A phenylalanine stands out from a strand of the target, a GHKL domain-containing protein from Clostridia, at a site it shares with a leucine, a proline and several charged side chains. The binder facing it is a 63-residue minibinder with three helices. Every structure and outcome described here is computed, and none has been measured.

Target sequence: MIDIILNGRLASAEAAGVEVEILNAQAPETLPLSETDLCSLMLNLVDNAVAAASAPGIERARIRLELRVKGSFFVFTCENTCAAGEAQKKDGQGLGLKIVEGVVARYDCLMEMERAAGMYRVTVAIPTE

Starting binder sequence: SRREEIRALIRRGKRFPDPEEGTREFMRLLARVAPESADIFPTIERALRSTFRKAEREARAAQ

Predicted starting complex, target first:
Amino acid sequence: MIDIILNGRLASAEAAGVEVEILNAQAPETLPLSETDLCSLMLNLVDNAVAAASAPGIERARIRLELRVKGSFFVFTCENTCAAGEAQKKDGQGLGLKIVEGVVARYDCLMEMERAAGMYRVTVAIPTE
Amino acid sequence: SRREEIRALIRRGKRFPDPEEGTREFMRLLARVAPESADIFPTIERALRSTFRKAEREARAAQ
């Protein structure tokens, strides 16, 4: 299920001229959250990555994804190229972010967002057993 | 369950006034509860610190 959903979205990203790299596509045997919430989380993060990587002024639009199961956590990492020095606050992108924040709150996820040197990275760690 | 123990620890850590103290305390407890996760502790610690800083900012903004 996870790989089918990701593949459809990644194909759309490649059609938009974004280079996509997948590092480890591990899925836990038992999902720590509903399939609907997992899809919402992953698709919204990938859509944000594609939008940022497609911004004007980016020479190589790239996205890098990693899914890793380790111990008591399922870790999803999404990294993309973005416009350097144009880290602007967006007030019009609230629906996708609100959906992600809702999932993070419902499952007590840990989330980090980091921007540096034309790259943006989001990491979500989900408690699992 | 282990999952519910970890979730409870995350909620507890969000109540620390100082995100750095909350992070240190959580990592201490996580090492006892889930030692098998040790090789991702640096990743978890970064995400935890970010999560606790966000919770502190939100608590401050609500005042």

Each round is made from the best design so far and compared with it. Round 1 swaps A to R at position 47, where the binder's third helix rests on target L110. The swap is predicted to be very harmful, and alanine stays. The variant cannot be placed on the target with confidence, perhaps because a long, charged side chain does not fit where a methyl group did.

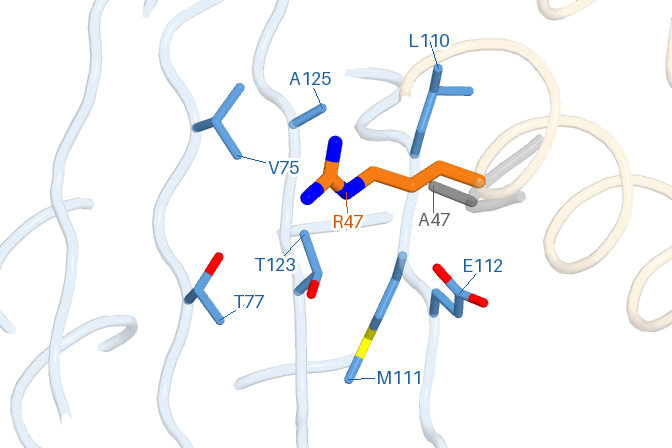
A to R at position 47, with the old side chain in gray, the new one in orange and target residues, including L110, M111 and E112, in blue. Each close-up shows one of several predicted models, with close polar atoms joined by dashes; the text follows the consensus of the predictions, so the two can differ.

Round 2 swaps R to S at position 11 in the first helix, where arginine lies against target D108 and forms a salt bridge with it. By the score, the variant is far inferior and is dropped. No reliable pose emerges. Serine is short and neutral, so losing the charge pair is a likely cause.

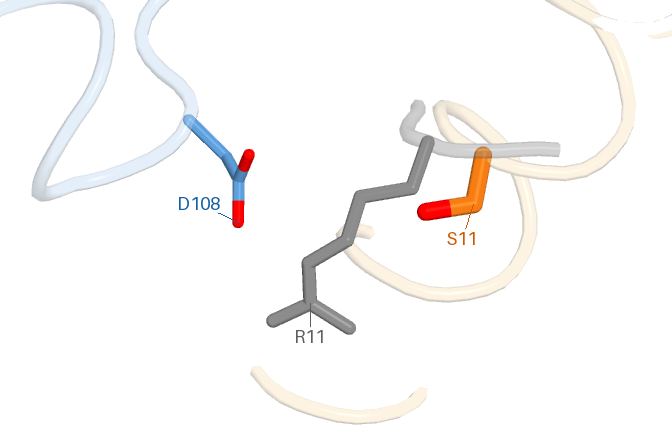
R to S at position 11, beside target D108.

Round 3 swaps A to I at position 47, replacing the alanine on target L110. This design is inferior by the score, so alanine remains. Isoleucine reaches target L110, M111, E112 and T123, but binder S50 and R3 lose their hydrogen bonds to the backbone of target M111 and P32, respectively. The added bulk may nudge the binder out of its seat.

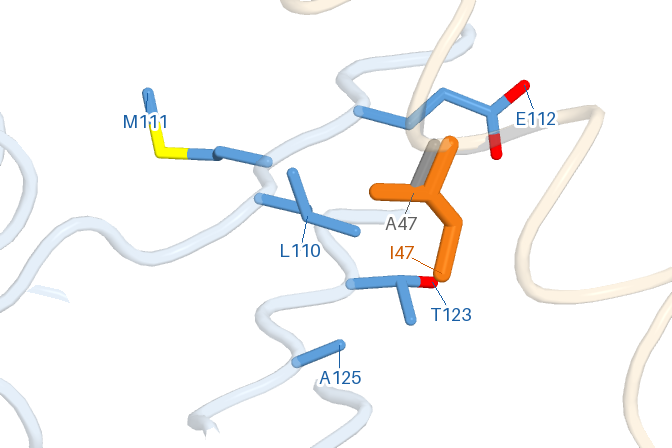
A to I at position 47, with target L110, M111, E112 and T123.

In round 4, R to T at position 11 replaces the arginine paired with target D108. The swap is predicted to be harmful and is not kept. Threonine only grazes D108, while binder R46 gains packing against target E112. Like serine, threonine cannot form the salt bridge, though the contacts do not explain why it costs less.

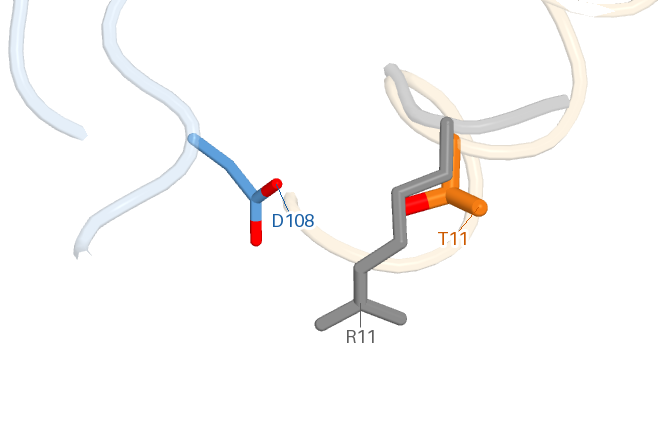
R to T at position 11, beside target D108.

Round 5 swaps I to R at position 6, where the first helix packs against target F73 and P127. The result is far inferior by the score, and isoleucine stays. The prediction settles on no trustworthy arrangement, plausibly because two nonpolar rings offer nothing to offset a buried charge.

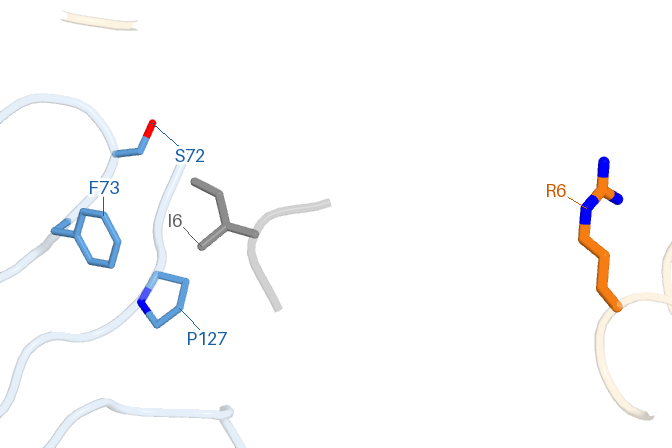
I to R at position 6, laid onto the earlier design's pose, with target S72, F73 and P127.

Round 6 makes two swaps in the third helix, D to E at position 39 and I to L at position 40. The aspartate forms salt bridges with target R68 and K70, and the isoleucine touches target K70 and F73. The pair is predicted to be helpful, and both swaps enter the best design so far. Binder E39 only brushes K70, but L40 spreads across target R68, K70, F73 and V75. Binder S37 gains a hydrogen bond to the K70 backbone, and binder A47 now meets target M111. Broader packing may outweigh the lost salt bridges, though neither swap can be credited alone.

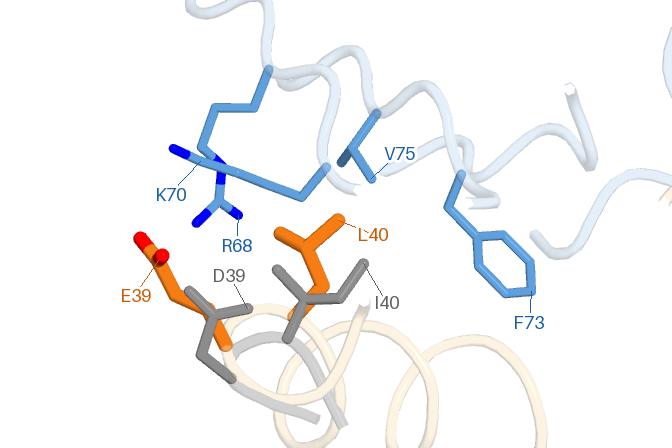
D to E at position 39 and I to L at position 40, with target R68, K70, F73 and V75.

Round 7 swaps I to A at position 6, replacing the side chain on target F73 and P127. The prediction is that this is very harmful, so isoleucine is retained. Alanine keeps P127 but loses F73. Binder I10 picks up a contact with P127 and binder F26 one with F73, which apparently cannot make up for the missing nonpolar bulk.

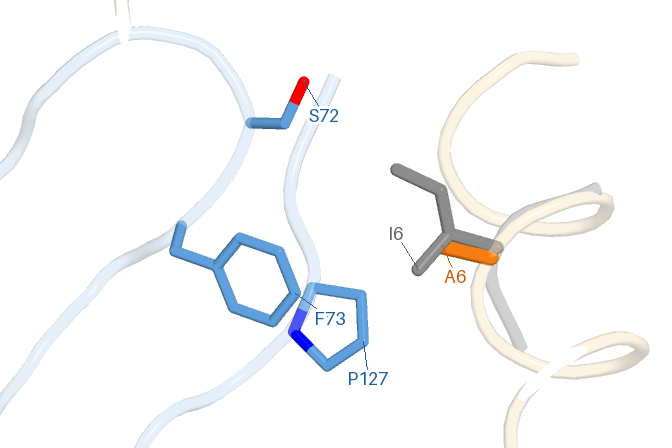
I to A at position 6, with target S72, F73 and P127.

Round 8 combines R to E at position 7 with S to G at position 50. The first-helix arginine forms a salt bridge with target D108, hydrogen bonds to the backbone of target R106 and lies along target Y107 and P127. The third-helix serine bonds to the backbone of target M111 and touches target E112. The design is far inferior by the score, and both swaps are discarded. Glutamate puts a negative charge near D108, glycine hardly reaches the target, and binder R3 and R46 lose polar contacts. Charge repulsion and glycine's tendency to loosen a helix could both contribute.

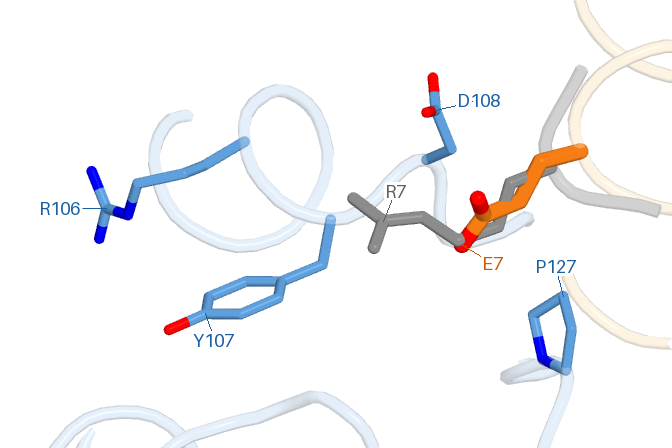
R to E at position 7, with target R106, Y107, D108 and P127.

Round 9 swaps A to Q at position 47, whose alanine now touches target L110 and M111. This is predicted to be very harmful and is set aside. The binder's placement becomes uncertain. With arginine, isoleucine and glutamine all behind alanine, the spot seems cramped, and especially unsuited to long polar side chains.

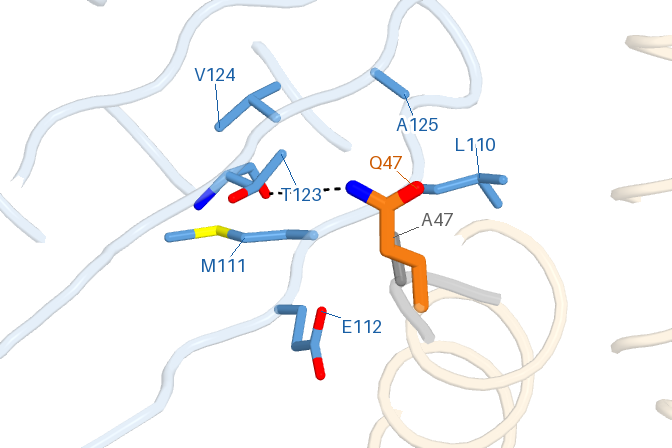
A to Q at position 47, with target L110, M111, E112 and T123.

Round 10 tries I to Y at position 6, the isoleucine against target F73 and P127. By the score the variant is inferior, and isoleucine stays. Tyrosine keeps both contacts and adds target S72, while binder A47 loses touch with target M111. The ring may preserve packing that alanine and arginine cannot, yet fit less neatly than isoleucine.

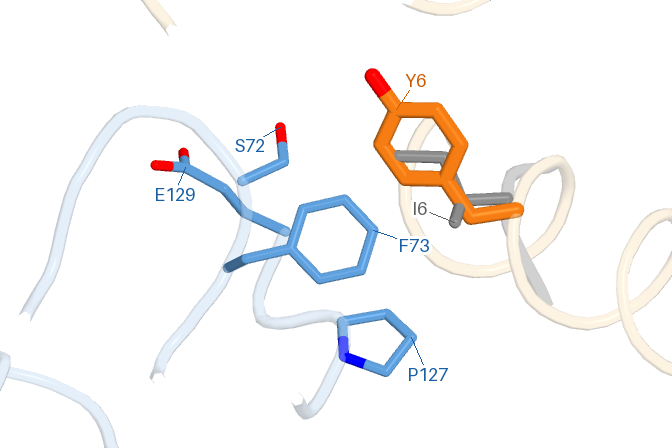
I to Y at position 6, with target S72, F73, P127 and E129.

Round 11 swaps R to M at position 3, near the start of the first helix. The arginine contacts target P32, P127 and T128 and hydrogen bonds to the backbones of both prolines. The variant is superior by the score and becomes the best design so far. Methionine gives up the hydrogen bonds but lies against all three residues and target E129. A flexible nonpolar chain probably suits the proline rings and costs less to remove from water.

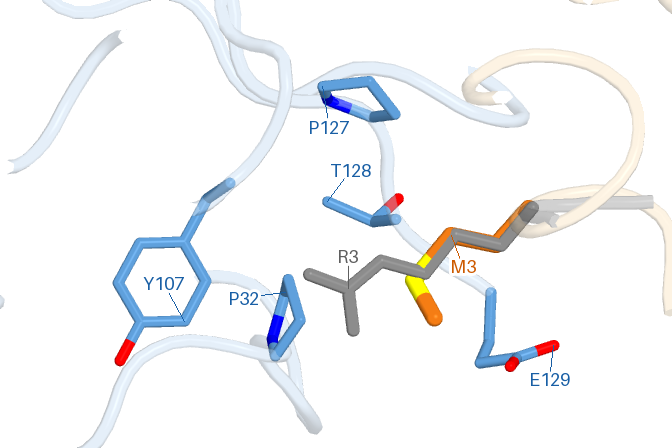
R to M at position 3, with target P32, P127, T128 and E129.

In round 12, R to H at position 7 replaces the arginine that engages target R106, Y107, D108 and P127. The swap is predicted to be very harmful, and arginine is kept. Histidine still touches D108 and P127, but the salt bridge, backbone hydrogen bond and Y107 contact are gone. Made alone, this swap suggests that arginine's reach and charge matter here.

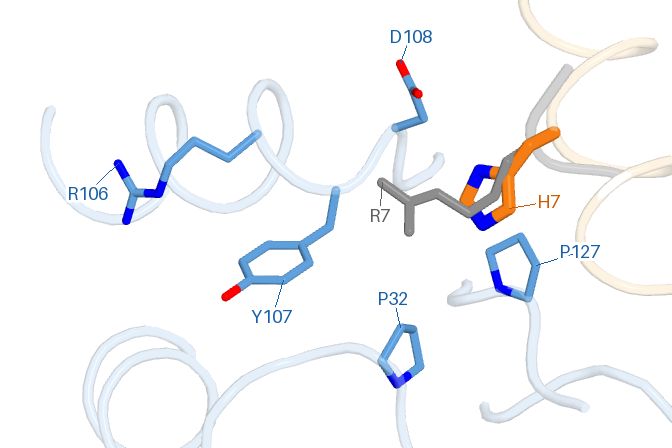
R to H at position 7, with target R106, Y107, D108 and P127.

Round 13 pairs R to V at position 7 with E to L at position 36. It replaces that same partner of target D108 and a binder loop glutamate resting on target G71. The combination is far inferior by the score, and neither swap goes forward. Valine keeps only packing against target D108 and P127, leucine finds no lasting contact, and binder S37 loses its hydrogen bonds to the target backbone. Binder K14 forms a salt bridge with D108, apparently without making up the difference. Losing arginine is a plausible cause, but the loop swap may share the blame.

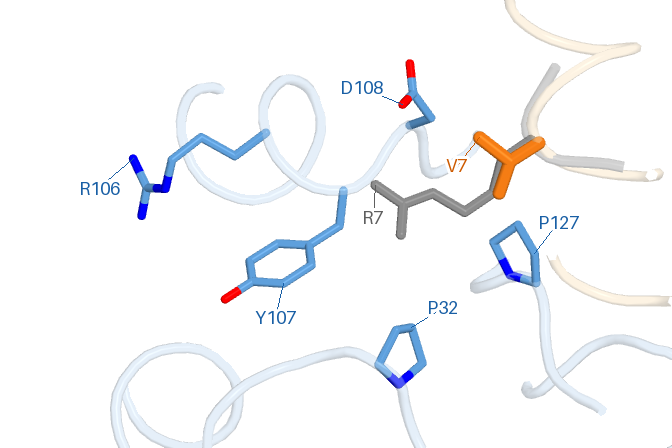
R to V at position 7, with target R106, Y107, D108 and P127.

Round 14 swaps I to M at position 44 and K to E at position 54, both in the third helix. The isoleucine sits on target F73, and the lysine just skims target E101. Together the swaps are predicted to be very harmful, and both are dropped. There is no dependable pose to inspect. Altered packing at F73 or repulsion from E101 could be responsible, and this round cannot separate them.

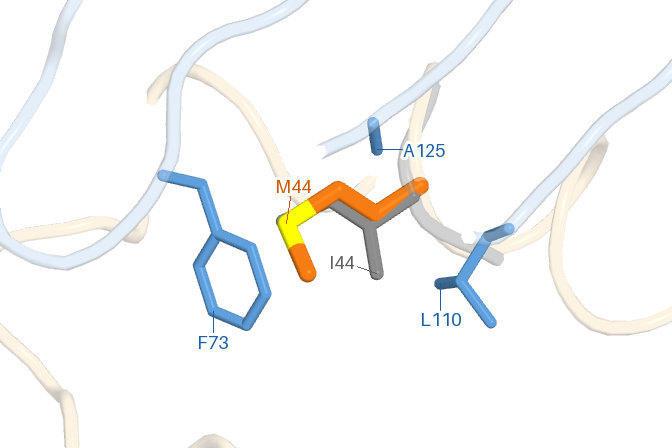
I to M at position 44, with target F73, L110 and A125.

Round 15 swaps L to A at position 48, another third-helix contact with target L110. By the score this design is superior, making it the best design so far. Alanine still touches L110, binder F26 from the second helix now joins it there, and binder I10 reaches target P127. Binder E39 loses its packing against target K70. The smaller side chain may let its neighbours settle closer around L110.

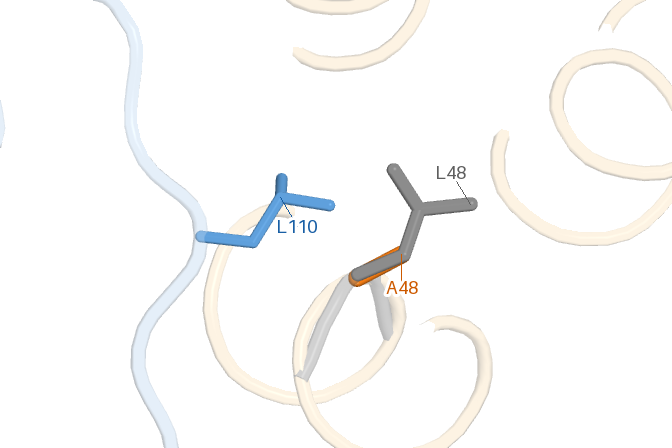
L to A at position 48, beside target L110.

Round 16 swaps K to R at position 54, where lysine makes only glancing contact with target E101. The swap is predicted to be harmless but about neutral, so lysine stays. Arginine hydrogen bonds to the backbone of target M111 and lies against target M111 and M113. The contacts do not explain why this brings no gain.

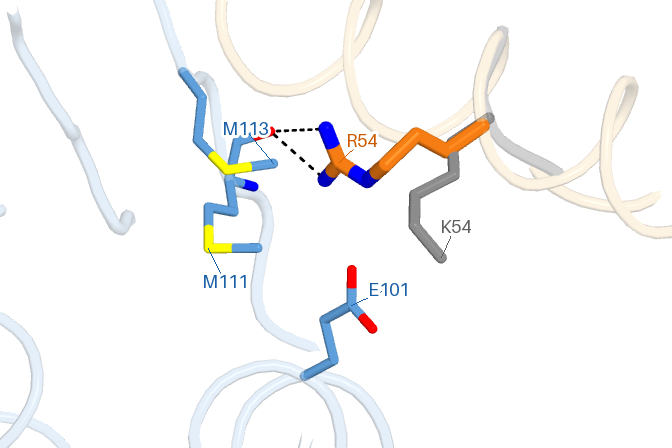
K to R at position 54, with target E101, M111 and M113.

The best design overall comes from round 15 and is far superior to the start by the score. It carries R to M at position 3, D to E at position 39, I to L at position 40 and L to A at position 48. Its interface is predicted with confidence, and in it binder E39 forms a salt bridge with target R68.

Final binder sequence: SRMEEIRALIRRGKRFPDPEEGTREFMRLLARVAPESAELFPTIERAARSTFRKAEREARAAQ

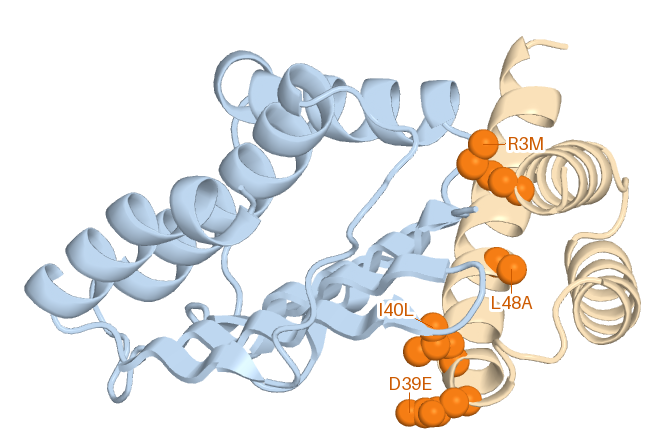
The whole final complex, with the target in pale blue, the binder in pale orange and the side chains that differ from the start as orange spheres.

The predictions favor a binder that covers target F73, L110 and P127 with closely fitted nonpolar side chains. That means methionine at binder position 3, isoleucine at 6 and small alanines at 47 and 48. Leucine at 40, alongside glutamate at 39, and isoleucine at 44 also appear suitable, though that evidence comes from paired swaps. Beside this patch, the predictions favor arginines at binder positions 7 and 11 to pair with target D108, while binder S37, S50 and T51 supply modelled hydrogen bonds to the target backbone. They argue against bulk at position 47, against a charged, tiny or aromatic residue at 6, and against shorter side chains that give up the positive charges facing D108.